# Designing a minibinder for a bacterial transcriptional regulator

The binder covered a stretch of β-strand on a bacterial transcriptional regulator, the loop following that strand, and the face of a nearby helix. This surface mixed exposed aromatic and aliphatic side chains with charged ones. All structures and effects on binding described here were computed, and none has been checked by experiment.

Target sequence: MVKRTPKRRSIIKTVDEEYKLTKPRKGAKLRREVWQSEDGEVVRYNLAYINHRICGRDNGRVLGYDNSHEGHHRHFMGSVEPVLFDSYETIVQRFEDEPAGMWRKEDEQAKSQGYRGHRNR

Starting minibinder, 77 residues: MSEEKIPYVEIAQLRIRQANGDEVEVNRKRVRRVPEDFDVEDLKADFDPTEGLPSGFFEDYEILSLSRAFVRAEDLQ

A model of the two together, with the target as the first chain:
């Protein structure tokens, strides 16, 4: 009577976070999920900046990094491309660095469009 | 010398102020696997609310509460 149960706990979810963004990105969010083995190795991760106003595809992922479907991938505006994997720490650094530039571009585009289009969109 | 690692759970409530002055409150749970003989004082010094978050996400934060405890692996989820 041996049950196959998860009580061995060889892999656990160590991070499960969601952060809501405020103006001018109200409705957008950051998502972080990380799973680690018993020795502390990161075996799965999902890092995402989600904004459905900008990206209608890929569940709104403007930028994402994950490894849930064989290999390591970068999601960007609906496209999915393999990334060269060096380490999880390198992936995290990209996720820490890249959104700031995206947010600057979003703000610049909104200014050039908003002067004529106005805010009720 | 194979020590089994045990879960150490950290639960925090944060108030995060973003660049436009708006604030959001979040509950955040993180788990570490540490050796059974790990000195918890080393973990207390290692709390960093900004770890893993994009630069530019927030101007400031406040820790509203922080709770840390060892748990057994079978007690997780």
């Amino acid at each position: 009577m041996v049950k196959r149960t998860p009580k061995r706990r060889s892999i656990i979810k160590t991070v499960d976070e969601e952060y809501k963004l405020t103006k001018p990105r109200k409705g957008a969010k950051l998502r972080r999920e990380v799973w680690q083995s018993e020795d502390g190795e990161v075996v799965r991760y999902n890092l995402a900046y989600i904004n459905h106003r900008i990206c209608g595809r890929d569940n709104g992922r403007v930028l994402g990094y994950d490894n849930s479907h064989e290999g390591h991938h970068r999601h960007f505006m609906g496209s999915v491309e393999p990334v060269l994997f060096d380490s999880y720490e390198t992936i995290v650094q990209r996720f820490e660095d890249e959104p700031a530039g995206m947010w600057r571009k979003e703000d610049e585009q909104a200014k050039s469009q908003g002067y004529r289009g106005h805010r009720n969109r | 010398m194979s020590e089994e690692k045990i879960p150490y759970v950290e639960i925090a409530q944060l108030r995060i102020r973003q660049a436009n002055g708006d604030e959001v409150e979040v509950n955040r749970k993180r788990v570490r696997r540490v050796p059974e003989d790990f000195d918890v004082e080393d973990l207390k010094a290692d709390f960093d609310p900004t770890e893993g978050l994009p630069s530019g996400f927030f101007e400031d934060y406040e820790i509203l509460s922080l709770s840390r405890a060892f748990v057994r692996a079978e007690d997780l989820q």

Each variant was made from the best design so far and compared with it. All substitutions were in the binder, and target residues are always identified as such.

## The binder's strands and the loop beside them

The first variant combined Q18L, R30F and R33K. Binder Q18, in the first strand, had hydrogen-bonded to target K20 and T22 and rested against target L21. In the second strand, R30 had touched target V15 and formed a salt bridge with target E17, while R33 had contacted target I12 and E38.

The variant ranked about the same and was not kept. The binder docked differently, with L18 against target W103 and neither F30 nor K33 in steady contact. The new pose may have offset the lost polar interactions, so the tie said little about any one substitution.

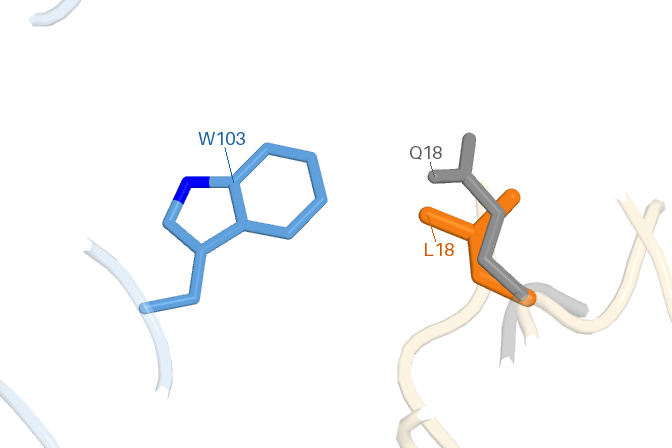
Q18L near target W103, with the old binder laid onto the new pose, the old side chain in gray, the new one in orange and the target residue in blue. Throughout, dashed lines are the polar contacts of just the one model drawn; only those that persist from model to model count as bonds in the text.

F57V changed a loop phenylalanine that had nestled among target Y19, L21, L30 and W103. It was predicted to diminish binding. Valine reached only target W103, and binder N20 lost its packing against target K23. In this pose, the ring probably covered a hydrophobic patch too wide for valine.

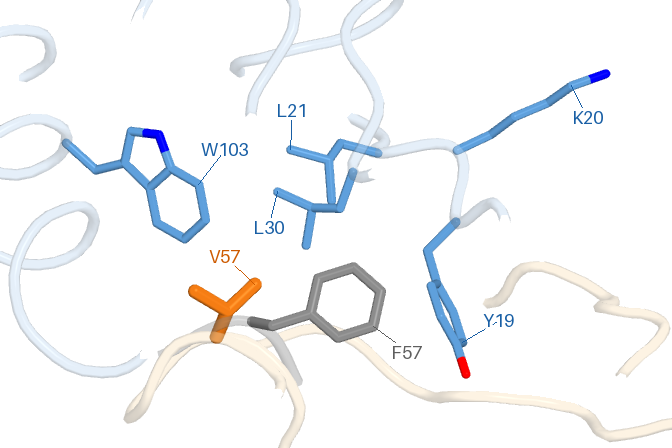
F57V with target Y19, K20, L21, L30 and W103.

I16V removed a single carbon from a first-strand residue that had leaned on target Y19. The variant ranked far worse. It could not be placed reliably on the target, so there were no new contacts to interpret. Isoleucine may have supported either the tyrosine contact or the binder's own fold.

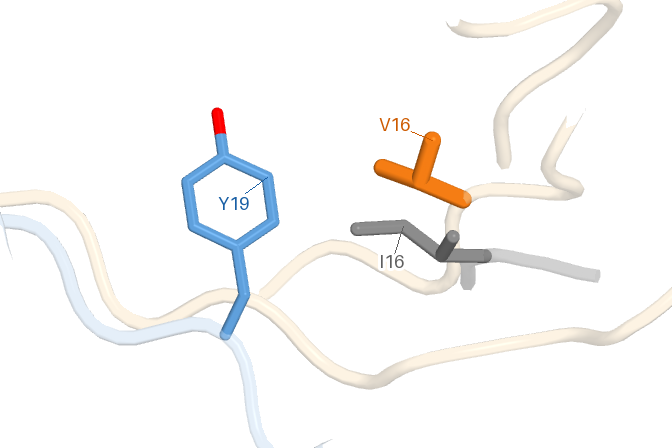
I16V beside target Y19.

Binder V26 also touched target Y19, from the second strand, and V26F put an aromatic ring there. This was predicted to destabilize the complex greatly. Phenylalanine still met the tyrosine, but binder Q18 lost target L21, and binder R30 lost both target V15 and its salt bridge to target E17. The extra bulk plausibly pushed neighboring parts of the interface apart.

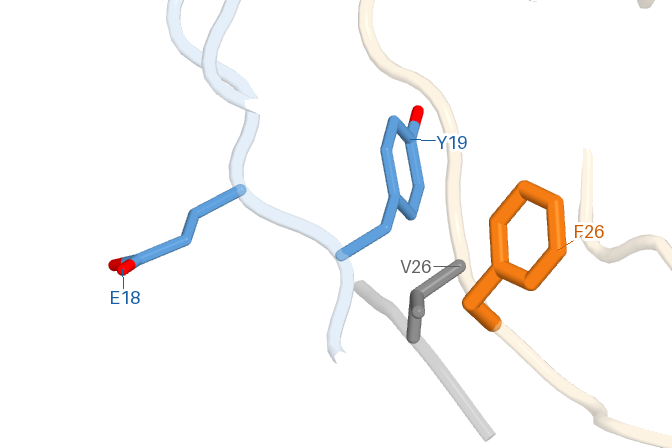
V26F next to target E18 and Y19.

R30K, L53A and A73S came together. Binder R30 had engaged target V15 and E17, loop residue L53 had lain against target Y19, and A73, in another loop, had made no lasting contact. Predicted binding fell sharply, and no dependable pose emerged. Trimming leucine away from the tyrosine was one possible cause, but the three effects could not be separated.

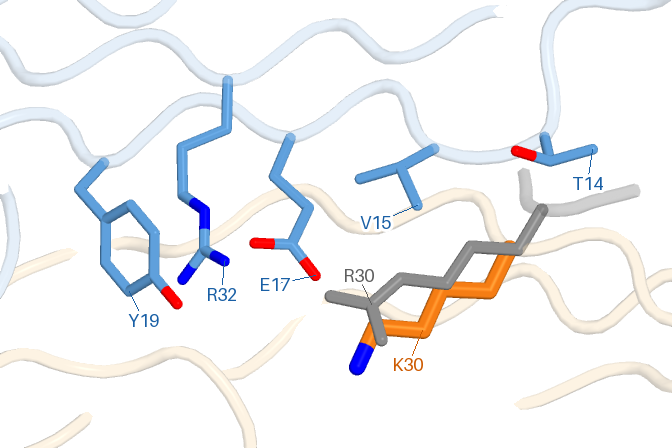
R30K among target T14, V15, E17, Y19 and R32.

## Along the paired strands

V31L altered a second-strand valine that had touched target I12 and T14 and shared a backbone hydrogen bond with the latter. It ranked better and became the best design so far.

Leucine kept the bond and the packing at target T14, while the binder shifted. Binder E23 gained backbone hydrogen bonding with target T22, and binder V24 settled against target Y19. In exchange, binder I16 left that tyrosine, and Q18 lost its links to target K20 and L21. The benefit probably came from longer pairing between the binder's second strand and the target, more than from the leucine's own contacts.

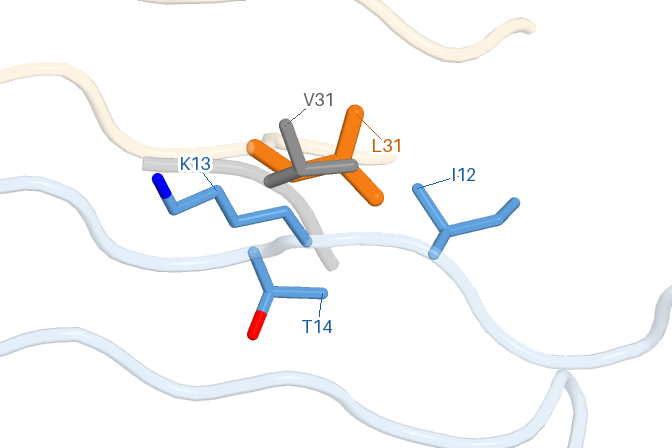
V31L with target I12, K13 and T14.

Binder N27, in the same strand, had paired with target E18 through backbone atoms. N27R left the ranking essentially unchanged and was not carried forward. Arginine preserved that hydrogen bond but formed no salt bridge with the glutamate. Either side chain could apparently support a contact made by the main chain.

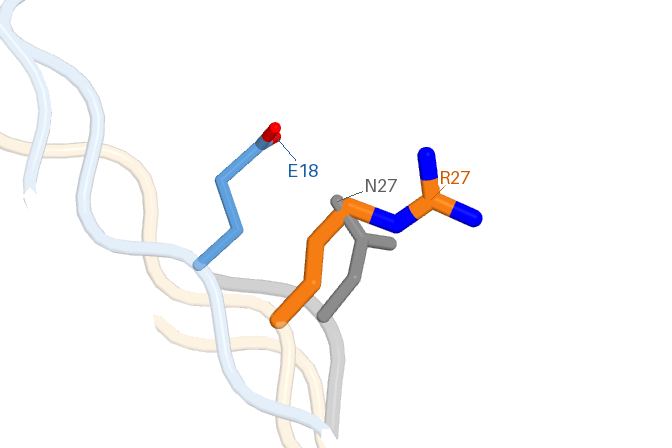
N27R opposite target E18.

## The loop against the target's helix

P54L replaced a loop proline that, in the shifted pose, had touched target Y19 and E96. The substitution was predicted to boost binding and was kept alongside V31L. Leucine retained both contacts, added packing against target R32, and hydrogen-bonded through its backbone to target Y19. Proline restricts backbone geometry and lacks an amide hydrogen, so replacing it may have let the loop settle while supplying a longer nonpolar side chain.

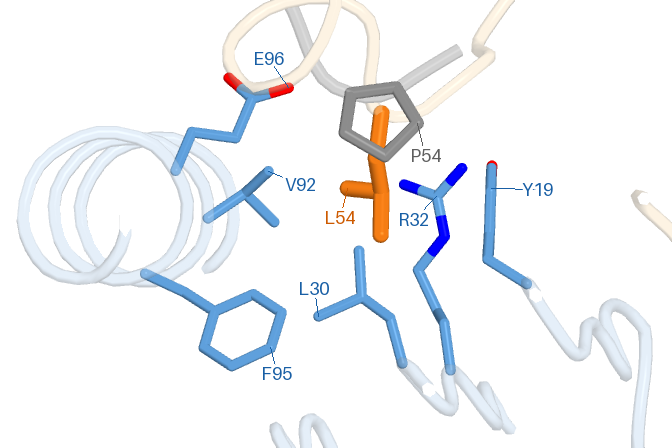
P54L amid target Y19, L30, R32, V92, F95 and E96.

By then, binder F57 lay against target L30, F95, E96, P99 and W103. F57L ranked about level with the best design so far and was set aside. Leucine touched only target P99 and W103. Unlike the earlier valine, it replaced a ring that had already moved off target Y19 and L21, which may explain why the lost contacts mattered so little.

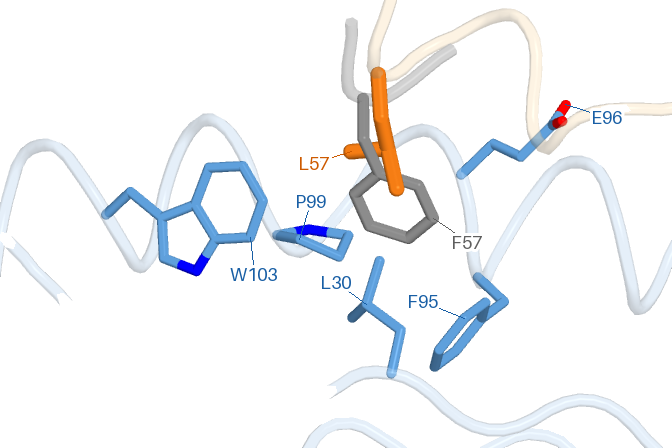
F57L with target L30, F95, E96, P99 and W103.

Another variant joined E23M in the second strand with G52E and F57P in the loop. The backbones of binder E23 and G52 had bonded to target T22 and R32, respectively, and F57 had covered the patch around target W103. Predicted binding hardly moved, and the variant was not adopted.

M23 and E52 kept the backbone bonds, whereas P57 made no steady contact. Binder S55 lost its bond to target E96, and the salt bridge to target E17 passed from binder R28 to R30. The phenylalanine again seemed dispensable, although opposing effects could have canceled.

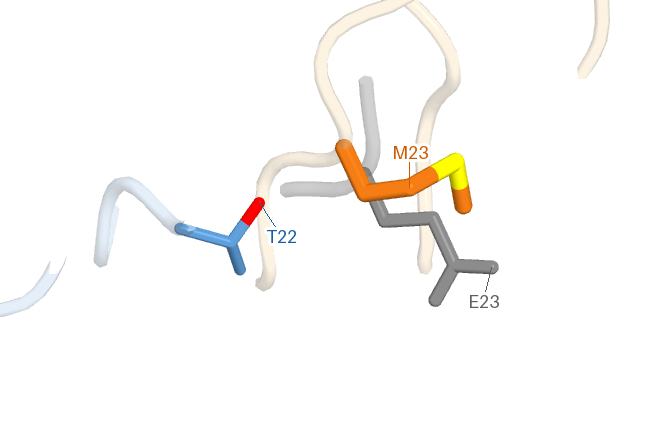
E23M beside target T22.

K29H, S55E and F57A were then tried together. Binder K29 had paired backbone to backbone with target D16, the main chain of S55 had bonded to target E96, and F57 had spanned target L30 and the helix face. This combination was predicted to stabilize the complex, and all three substitutions were carried forward.

H29 and E55 maintained the backbone bonds, and A57 touched only target W103. Binder F58 now also reached that tryptophan, and L54 gained target F95. A smaller residue at 57 may have made room for its hydrophobic neighbors, but no variant isolated which substitution was responsible.

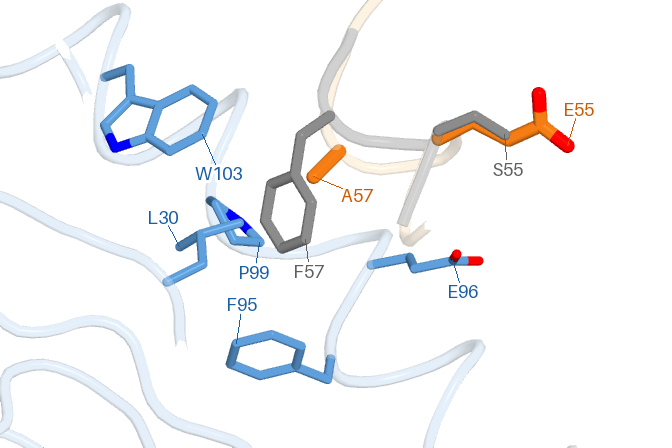
F57A and S55E near target L30, F95, E96, P99 and W103.

## Charged positions around the rim

R30L changed a second-strand arginine that by now only grazed target T14 and E17. It ranked far worse. Leucine found target V15, but the binder's loop rearranged: G52 and L54 lost their backbone hydrogen bonds to target R32 and Y19, respectively, while L53 bonded to that tyrosine and packed against target L30 and R32. The small local gain probably could not make up for the altered loop.

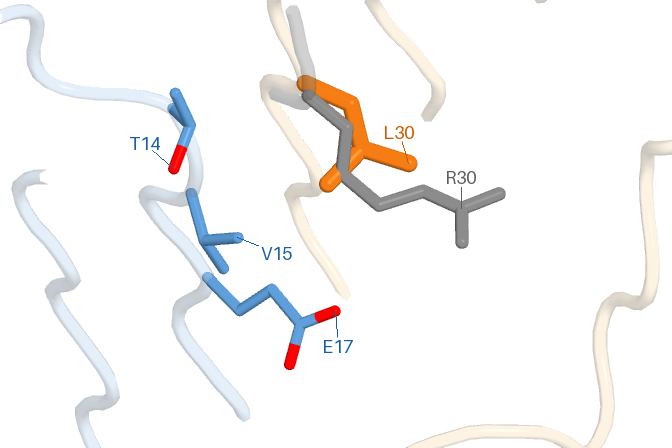
R30L with target T14, V15 and E17.

R30L was also combined with D22M and V40L. Binder R30 had the same faint contacts, D22 at the start of the second strand had brushed target K23, P24 and R25, and V40 in the first helix had made no steady contact. The variant was predicted to diminish binding.

M22 lay against target P24 and W103, L30 of the binder again met target V15, and L40 stayed out of contact. Binder E23 gained a backbone bond to target K23, yet G52 and L54 lost the same bonds as before. The setback was smaller than with R30L alone, perhaps through the methionine's packing, though V40L could also have contributed.

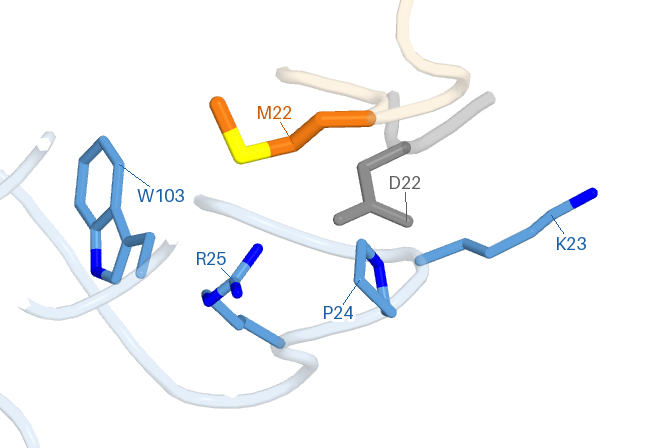
D22M near target K23, P24, R25 and W103.

E55N put a shorter, neutral side chain on the loop residue whose backbone had bonded to target E96. The predicted result was a much less stable complex. Asparagine held no steady contact, and the bonds from binder G52 and L54 disappeared too, although R30 regained its salt bridge with target E17. Since serine had also supported the backbone bond at 55, a change in loop conformation seemed a likelier cause than the loss of charge or length alone.

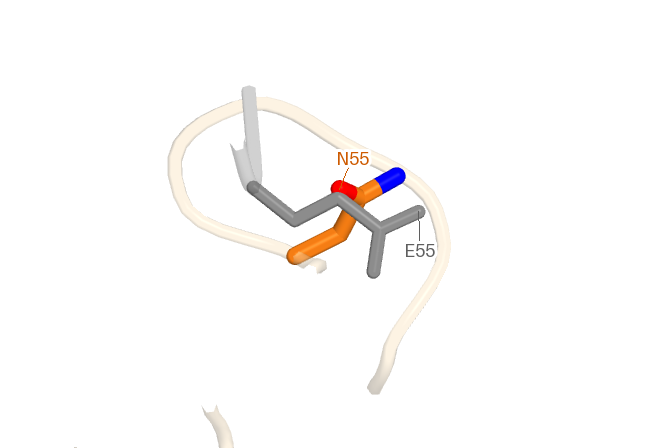
E55N in close-up, with no target residue near enough to draw.

R33W placed a large aromatic group on the second strand, where arginine had only skimmed target I12. This variant ranked worse. Tryptophan packed against target I12 and E38, and binder R30 bridged to target E17. However, binder L53 again took over the hydrogen bond to target Y19 from L54, and G52 let go of target R32. Extra packing at this end seemed to come at the loop's expense.

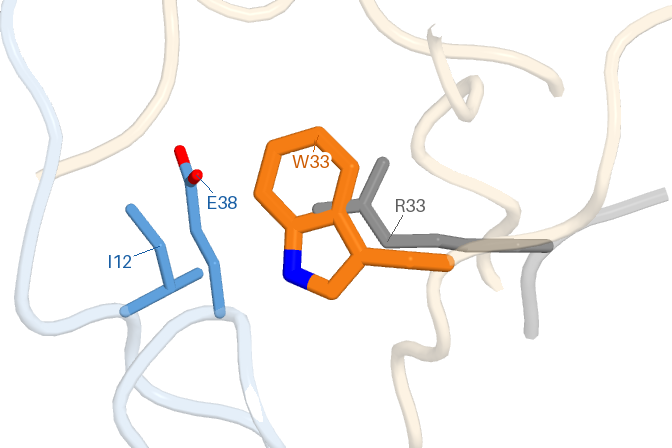
R33W beside target I12 and E38.

E59Y changed a loop glutamate that had no regular partner on the target. It was predicted to diminish binding greatly. Tyrosine found no partner either, so direct contacts did not explain the result. Binder R30 gained the salt bridge and L53 the bond to target Y19, while G52 and L54 lost their hydrogen bonds, suggesting an indirect effect on how the loop sat.

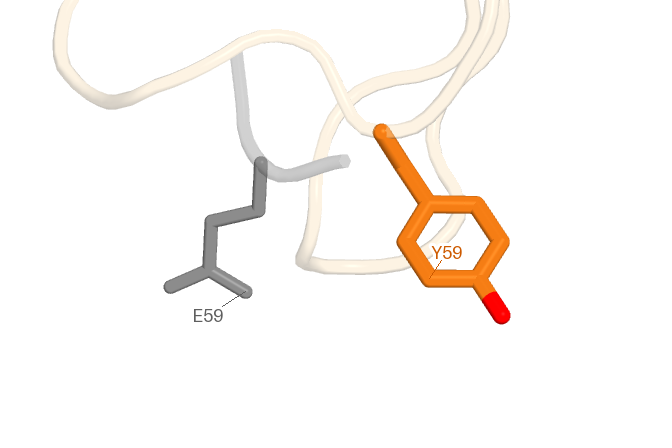
E59Y with the old binder laid onto the new pose and no target residue close enough to show.

## The interface as a whole

The overall best design carried K29H, V31L, P54L, S55E and F57A. It ranked far better than the starting design, and its interface was predicted with confidence.

Final sequence: MSEEKIPYVEIAQLRIRQANGDEVEVNRHRLRRVPEDFDVEDLKADFDPTEGLLEGAFEDYEILSLSRAFVRAEDLQ

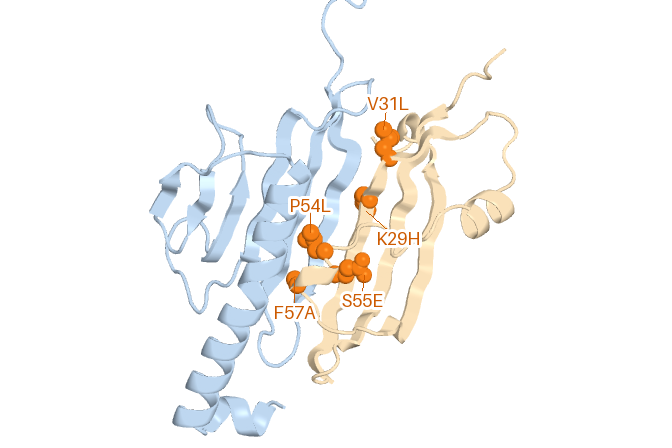
The final complex, with the target in pale blue, the binder in pale orange and the side chains that differ from the start as orange spheres.

The predictions favored a binder strand paired along the target's backbone, with binder positions 23, 25, 27, 29 and 31 bonded to target T22, K20, E18, D16 and T14, respectively. The bonds at 23, 27 and 29 survived changes of side chain. Modest aliphatic residues suited the packing positions: valines at 24 and 26 against target Y19, and leucine at 31 against target I12 and T14. Binder R28 added a salt bridge to target E17.

They also favored a loop that laid hydrophobic side chains across target Y19, L21, L30, F95 and W103. Binder L53, L54 and F58 did most of that work, and alanine sufficed at 57 once the pose had shifted. Backbone hydrogen bonds tied binder G52 to target R32, L54 to target Y19, and E55 and G56 to target E96.

The predictions argued against phenylalanine at binder position 26, leucine at 30, tryptophan at 33, asparagine at 55 and tyrosine at 59, and against valine at 16 or 57 in the starting pose. Above all, they disfavored gaining peripheral contacts at the cost of the loop's hydrogen bonds from positions 52 and 54.